# Mutating an antibody Fv against a bacterial four helix bundle protein

The target, a bacterial four helix bundle protein: MKRQLFKNYSYQFDKNERKLITTFCKQVVGQMNGDERFYGDIRAYNSIIEKLNSGAEEVKLTKEEKTKLVLQLKENIKHIRKTMEKSWFIKRWLYKSMLGQYINILSTHFEE

The starting Fv, with heavy (HC) and light (LC) chains each numbered sequentially: VH: QVQLVQSGAEVKKPGASVKVSCKASGYDFTDYYINWVRQATGQGLEWMGWINAELGRIGYAQKFQGRVTMTRNTSISTAYMELSSLRSEDTAVYYCARRPKPVPLNFLDFWGQGTTVTVSS VL: QSVLTQPPSVSAAPGQKVTISCSGSSSNIEDNAVSWYQQLPGTAPKLLIYDNSIRASGIPDRFSGSKSGTSATLGITGLQTGDEADYYCGTYDDSSSNGTVFGGGTKLTVL

Co-folded model of the target and the binder:
Amino acid sequence: MKRQLFKNYSYQFDKNERKLITTFCKQVVGQMNGDERFYGDIRAYNSIIEKLNSGAEEVKLTKEEKTKLVLQLKENIKHIRKTMEKSWFIKRWLYKSMLGQYINILSTHFEE
Amino acid sequence: QVQLVQSGAEVKKPGASVKVSCKASGYDFTDYYINWVRQATGQGLEWMGWINAELGRIGYAQKFQGRVTMTRNTSISTAYMELSSLRSEDTAVYYCARRPKPVPLNFLDFWGQGTTVTVSS
Amino acid sequence: QSVLTQPPSVSAAPGQKVTISCSGSSSNIEDNAVSWYQQLPGTAPKLLIYDNSIRASGIPDRFSGSKSGTSATLGITGLQTGDEADYYCGTYDDSSSNGTVFGGGTKLTVL
Repeated sequence: MKRQLFKNYSYQFDKNERKLITTFCKQVVGQMNGDERFYGDIRAYNSIIEKLNSGAEEVKLTKEEKTKLVLQLKENIKHIRKTMEKSWFIKRWLYKSMLGQYINILSTHFEE
Repeated sequence: QVQLVQSGAEVKKPGASVKVSCKASGYDFTDYYINWVRQATGQGLEWMGWINAELGRIGYAQKFQGRVTMTRNTSISTAYMELSSLRSEDTAVYYCARRPKPVPLNFLDFWGQGTTVTVSS
Repeated sequence: QSVLTQPPSVSAAPGQKVTISCSGSSSNIEDNAVSWYQQLPGTAPKLLIYDNSIRASGIPDRFSGSKSGTSATLGITGLQTGDEADYYCGTYDDSSSNGTVFGGGTKLTVL
């Protein structure tokens, strides 16, 4: 029976999650600016930012937007883990906090 | 120990190009971005752009778009910044500095010693 | 033309305290982490403070950082003549071409 095309994935993010994802997307865009190969990616992340700032309780991401966001969250987790393997203790608490926030977003909203 | 060692001072004429090198040691070069920052005499710091050392991706400040090229050679842990069509206003000390990759970190934790570029007719 | 505004200079006697302000906007200081850099005469900048208030390795606890709204502050207590330097704030600016922005710098004189 279900032949309907699902164009969007619907999410409810709380205020803190919206801020975290918005800040994340803005900085990911910064890492891609000036590279024509990522123009489509930049557009997708900017679309996510606009949707999160719209005030709508339910945020609808396209399959492309969701896939790109999840990929970049996973890449950031990988970078945090590599940086944490170093022995300097002062920064470790910050990285553990960042890691926990991104893992929680993935587990709560995106990984089943 | 983390070190960024830059190439020596350059004197150039207007219209020429300059290429500054930045050799990294004491860490895995591909785990960080390299940023380039310049400082004219008696002036503040001006961000020019960054390169992802692993992937070669770049992001240039709008002011330098079209004149700056940032590259790297991972086999010798070295980043490069080339500035073309030099003007007298480009006279400055040019620094490389590294930035951690994890988002949203944006601080520059180790800096090179700086490379003085003088552009005079 | 700095996106972030700092006083051009500050001064105080040895042993005293100073604060150096850095004023920005919602697109930079408010939403993004602030870092502070010390540049001693004739040297490269050195990271003092990152993530608004965390001291870099080897930085004494008389250096402190804080942020409120669109302003950040560097505090230095127990001033020493060796603290005479230029101090810069820096952060990410969401509205510029996705780049790092710096304050115009503050010259600290210890008299």

All structures and binding changes were predicted by computation rather than measured.

## Step 1: HC P104V

HC P104, in CDR-H3, hydrogen-bonded through its backbone to target Q27. Predicted affinity after mutation to valine stood far below that of the parent, the best design so far. The variant could not be placed reliably on the target. Proline's ring may have held the loop in its binding shape.

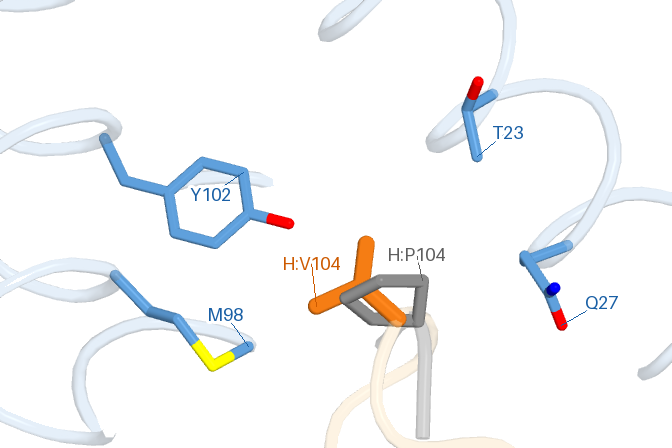
HC P104V, with the old side chain gray, the new one orange, and target T23, Q27, M98 and Y102 blue. Only one of the repeated predictions is pictured each time, with dashes for its possible hydrogen bonds; the discussion ignores those that don't recur across predictions.

## Step 2: LC Y50D

Aspartate replaced framework residue LC Y50, which rested against target L94. This sequence was predicted to bind far more loosely than the parent. No dependable complex emerged, but a charge probably made a poor substitute for an aromatic ring beside leucine.

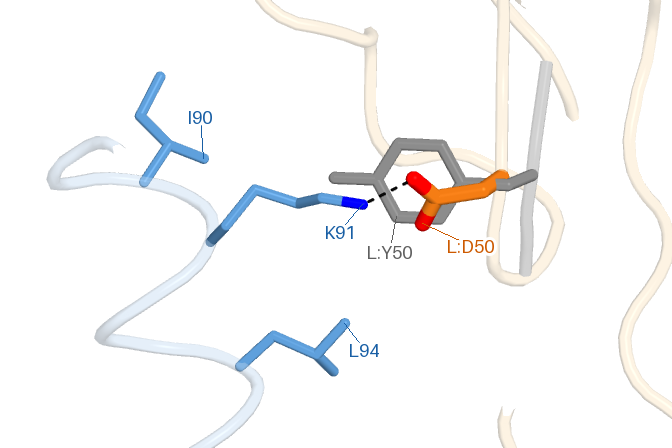
LC Y50D with target I90, K91 and L94.

## Step 3: LC D51L

LC D51, in CDR-L2, also touched target L94. The leucine variant was expected to show weaker binding than the parent. Its placement was uncertain, so contacts could not explain why a seemingly natural hydrophobic pairing did not help.

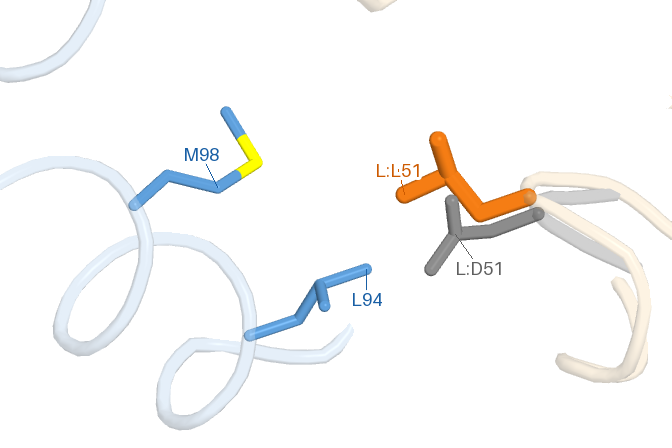
LC D51L with target L94 and M98.

## Step 4: HC V103L

HC V103, in CDR-H3, lay against target F24, Q27 and N76, with backbone hydrogen bonds to N76 and Y102. Mutation to leucine was a predicted winner for binding and gave the new parent.

Leucine kept those contacts and also reached target V28 and Q31, while LC S96 gained a backbone hydrogen bond to target N33. The longer side chain probably filled the space between helices more fully.

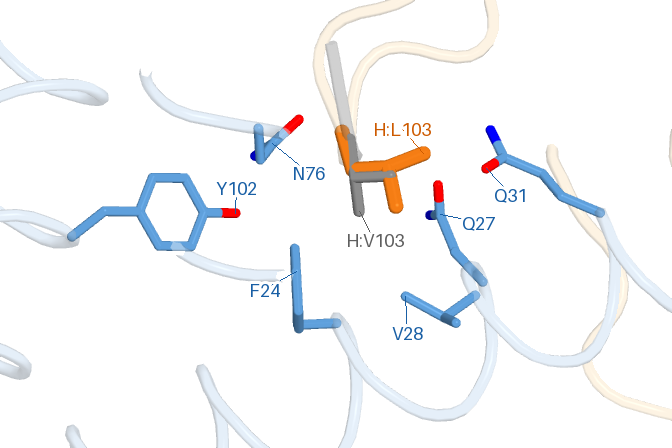
HC V103L with target F24, Q27, V28, Q31, N76 and Y102.

## Step 5: HC D109L

HC D109, in CDR-H3, contacted target F89. For the leucine mutation, the computed verdict was greatly weakened binding relative to the parent. No trustworthy structure showed why, though the aspartate may have supported the base of the loop.

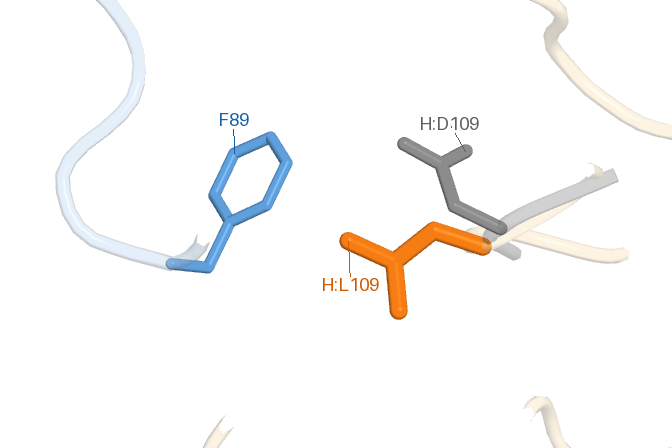
HC D109L with target F89.

## Step 6: LC I54L

LC I54, in CDR-L2, leaned on target K91 and W93. Modelled affinity after mutation to leucine stood about level with that of the parent, which was retained. Leucine touched the same residues, suggesting that side chain branching mattered little here.

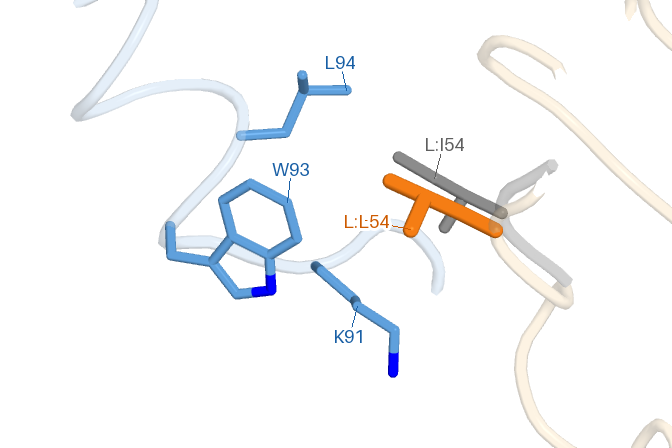
LC I54L with target K91, W93 and L94.

## Step 7: HC L103Y

Tyrosine replaced HC L103, which sat among target F24, Q27, V28, Q31 and N76. In the prediction, this sequence bound far more loosely than the parent, and its position on the target was unresolved. A site that preferred leucine to valine probably lacked room for a large ring with a polar tip.

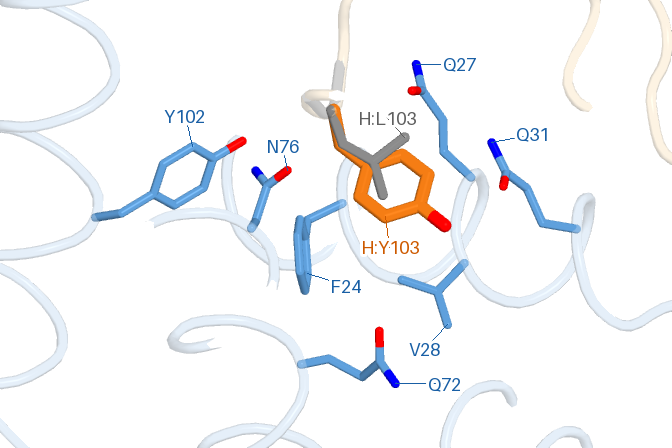
HC L103Y with target F24, Q27, V28, Q31, Q72, N76 and Y102.

## Step 8: HC P102A/LC D94H

HC P102, in CDR-H3, touched target H79, I80 and T83, while LC D94, in CDR-L3, formed a salt bridge with target K26. The variant with alanine and histidine in their places was expected to bind roughly on par with the parent and was not kept.

Alanine still met target H79 and I80, and histidine touched K26 without the bridge. HC P104 gained contact with target M98, but the backbone hydrogen bonds to target Q27 and N33 disappeared. The mutations may have been individually mild or may have offset each other.

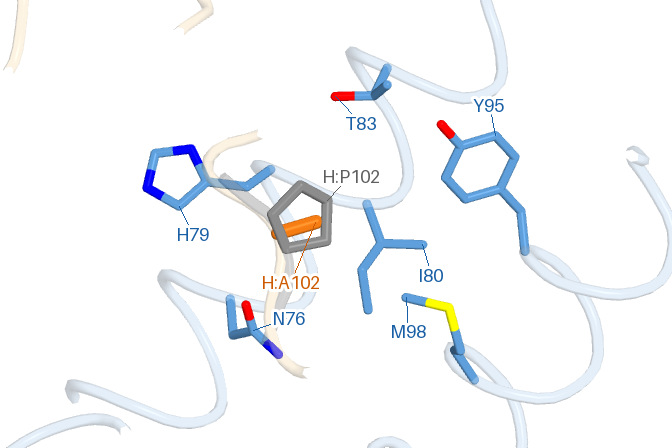
HC P102A with target H79, I80, T83 and nearby residues.

## Step 9: HC Y32L

HC Y32, in CDR-H1, only grazed target T83 and S87. Mutation to leucine was a heavy loser for predicted binding, and no reliable complex was obtained. Such slight contacts did not explain the loss; the ring perhaps braced the antibody's own loops.

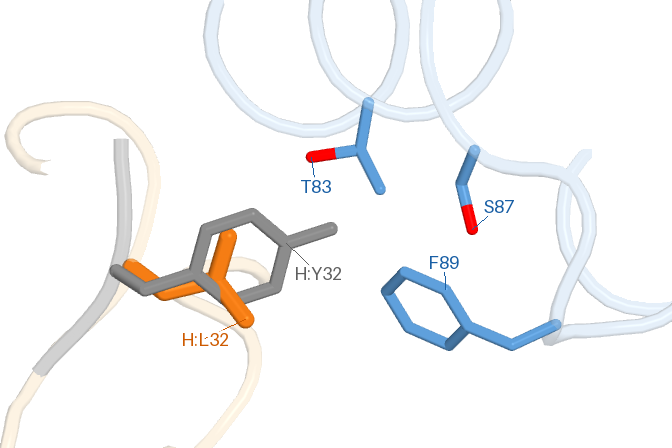
HC Y32L with target T83, S87 and F89.

## Step 10: LC I54K

Lysine replaced LC I54, the neighbour of target K91 and W93. The computed verdict was essentially unchanged binding, and the parent stayed.

Lysine kept only the W93 contact. LC N98 met target G30, while HC Y33 lost its packing against target Q31, HC P104 its bond to Q27, and LC D51 its contact with L94. Tolerance of both leucine and lysine suggested a partly exposed position.

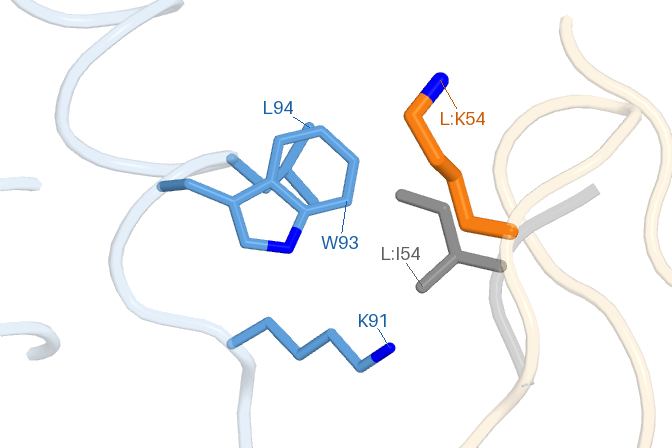
LC I54K with target K91, W93 and L94.

## Step 11: LC D31I

LC D31, in CDR-L1, formed a salt bridge with target K26. Predicted affinity after mutation to isoleucine stood below that of the parent.

Isoleucine found no lasting partner on the target. The changes elsewhere, at target M98, Q27 and N33, matched those of the neutral step 8, leaving the lost charge pair as the likelier cause.

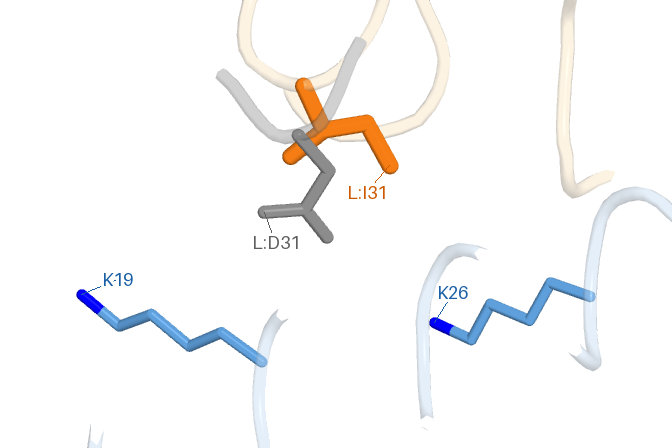
LC D31I with target K19 and K26.

## Step 12: LC N32F

Phenylalanine replaced LC N32, a CDR-L1 residue hydrogen-bonded to target Q27. This sequence was predicted to bind more tightly and became the parent.

The ring lay across target T23, K26 and Q27. LC D31 also gained contact with target T23, and HC P104 with M98. Broader coverage of the helix apparently outweighed the loss of the asparagine's hydrogen bond and of contacts between HC L103 and target V28, HC L105 and Y95, and LC S96 and N33.

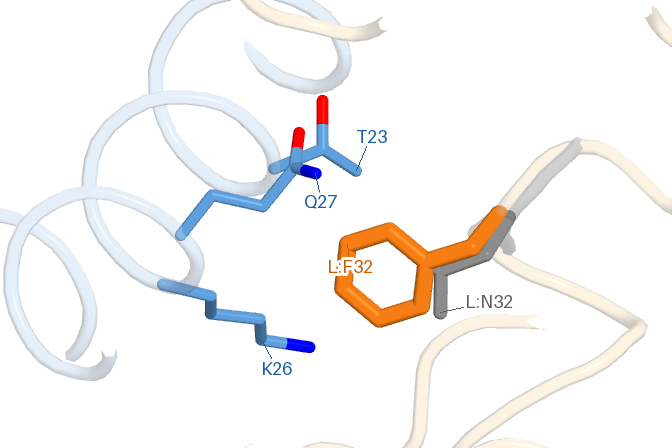
LC N32F with target T23, K26 and Q27.

## Step 13: LC E30G/LC N98G

LC E30, in CDR-L1, brushed target K19, and LC N98, in CDR-L3, skimmed target G30 and N33. The double glycine variant was expected to show stronger binding than the parent and replaced it.

LC G30 remained marginally in touch with target K19, and LC G98 made no persistent contact, so contacts did not explain the gain. Glycine may have eased loop strain, but neither mutation could be credited alone.

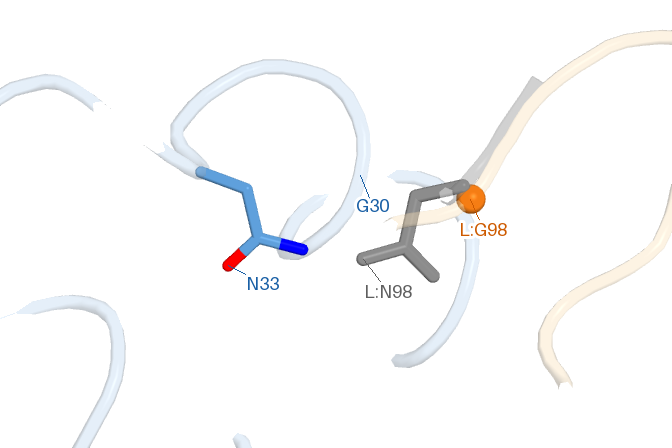
LC N98G with target G30 and N33.

## Step 14: HC Y33L/LC Y92L

HC Y33, in CDR-H1, hydrogen-bonded to target Q31, and LC Y92, in CDR-L3, rested on target Q27. Changing both to leucine was a loser for predicted binding relative to the parent.

LC L92 still met target Q27, but HC L33 scarcely reached Q31. HC P104 gained contact with target Y102, and LC S97 lost a backbone hydrogen bond to N33. Lost hydrogen bonds were a plausible cause, although the mutations were not tested separately.

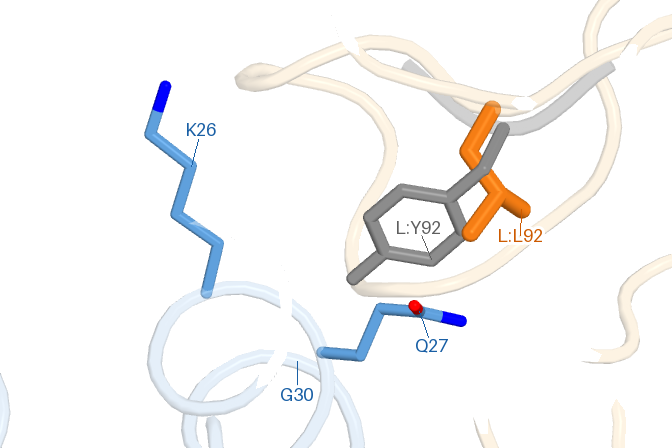
LC Y92L with target K26, Q27 and G30.

## HC V103L/LC E30G/LC N32F/LC N98G

The best design came from step 13 and was predicted to bind far better than the start: VH: QVQLVQSGAEVKKPGASVKVSCKASGYDFTDYYINWVRQATGQGLEWMGWINAELGRIGYAQKFQGRVTMTRNTSISTAYMELSSLRSEDTAVYYCARRPKPLPLNFLDFWGQGTTVTVSS VL: QSVLTQPPSVSAAPGQKVTISCSGSSSNIGDFAVSWYQQLPGTAPKLLIYDNSIRASGIPDRFSGSKSGTSATLGITGLQTGDEADYYCGTYDDSSSGGTVFGGGTKLTVL

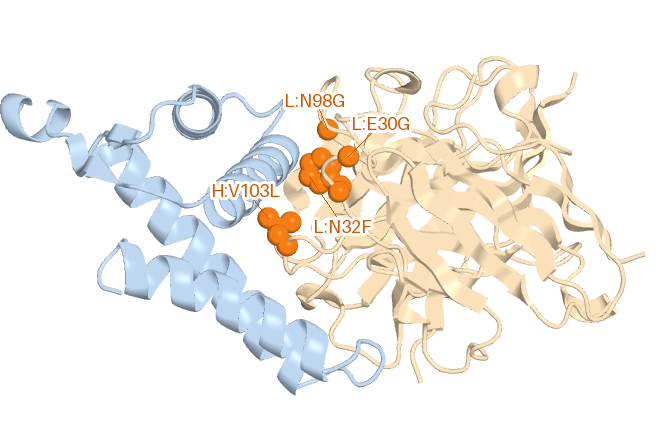
The final complex, with the target pale blue, the Fv pale orange and the side chains that differ from the start as orange spheres.

The predictions favored a hydrophobic CDR-H3 against this target's helices. Leucine at HC 103, beside target F24 and Q27, outperformed valine and tyrosine, and proline was preferred at HC 104, beside target M98. On the light chain, they favored phenylalanine at LC 32 across target T23, K26 and Q27, an acid at LC 31 near target K19 and K26, and tyrosine at LC 50 against target I90 and L94. Glycines at LC 30 and 98 helped as a pair, while LC 54 tolerated change.

They disfavored aliphatic replacements for LC D31, LC D51, HC D109, HC Y32 and the HC Y33/LC Y92 pair. Neither a hydrophobic neighbour on the target nor a scarcity of contacts was enough to make a residue safe to replace.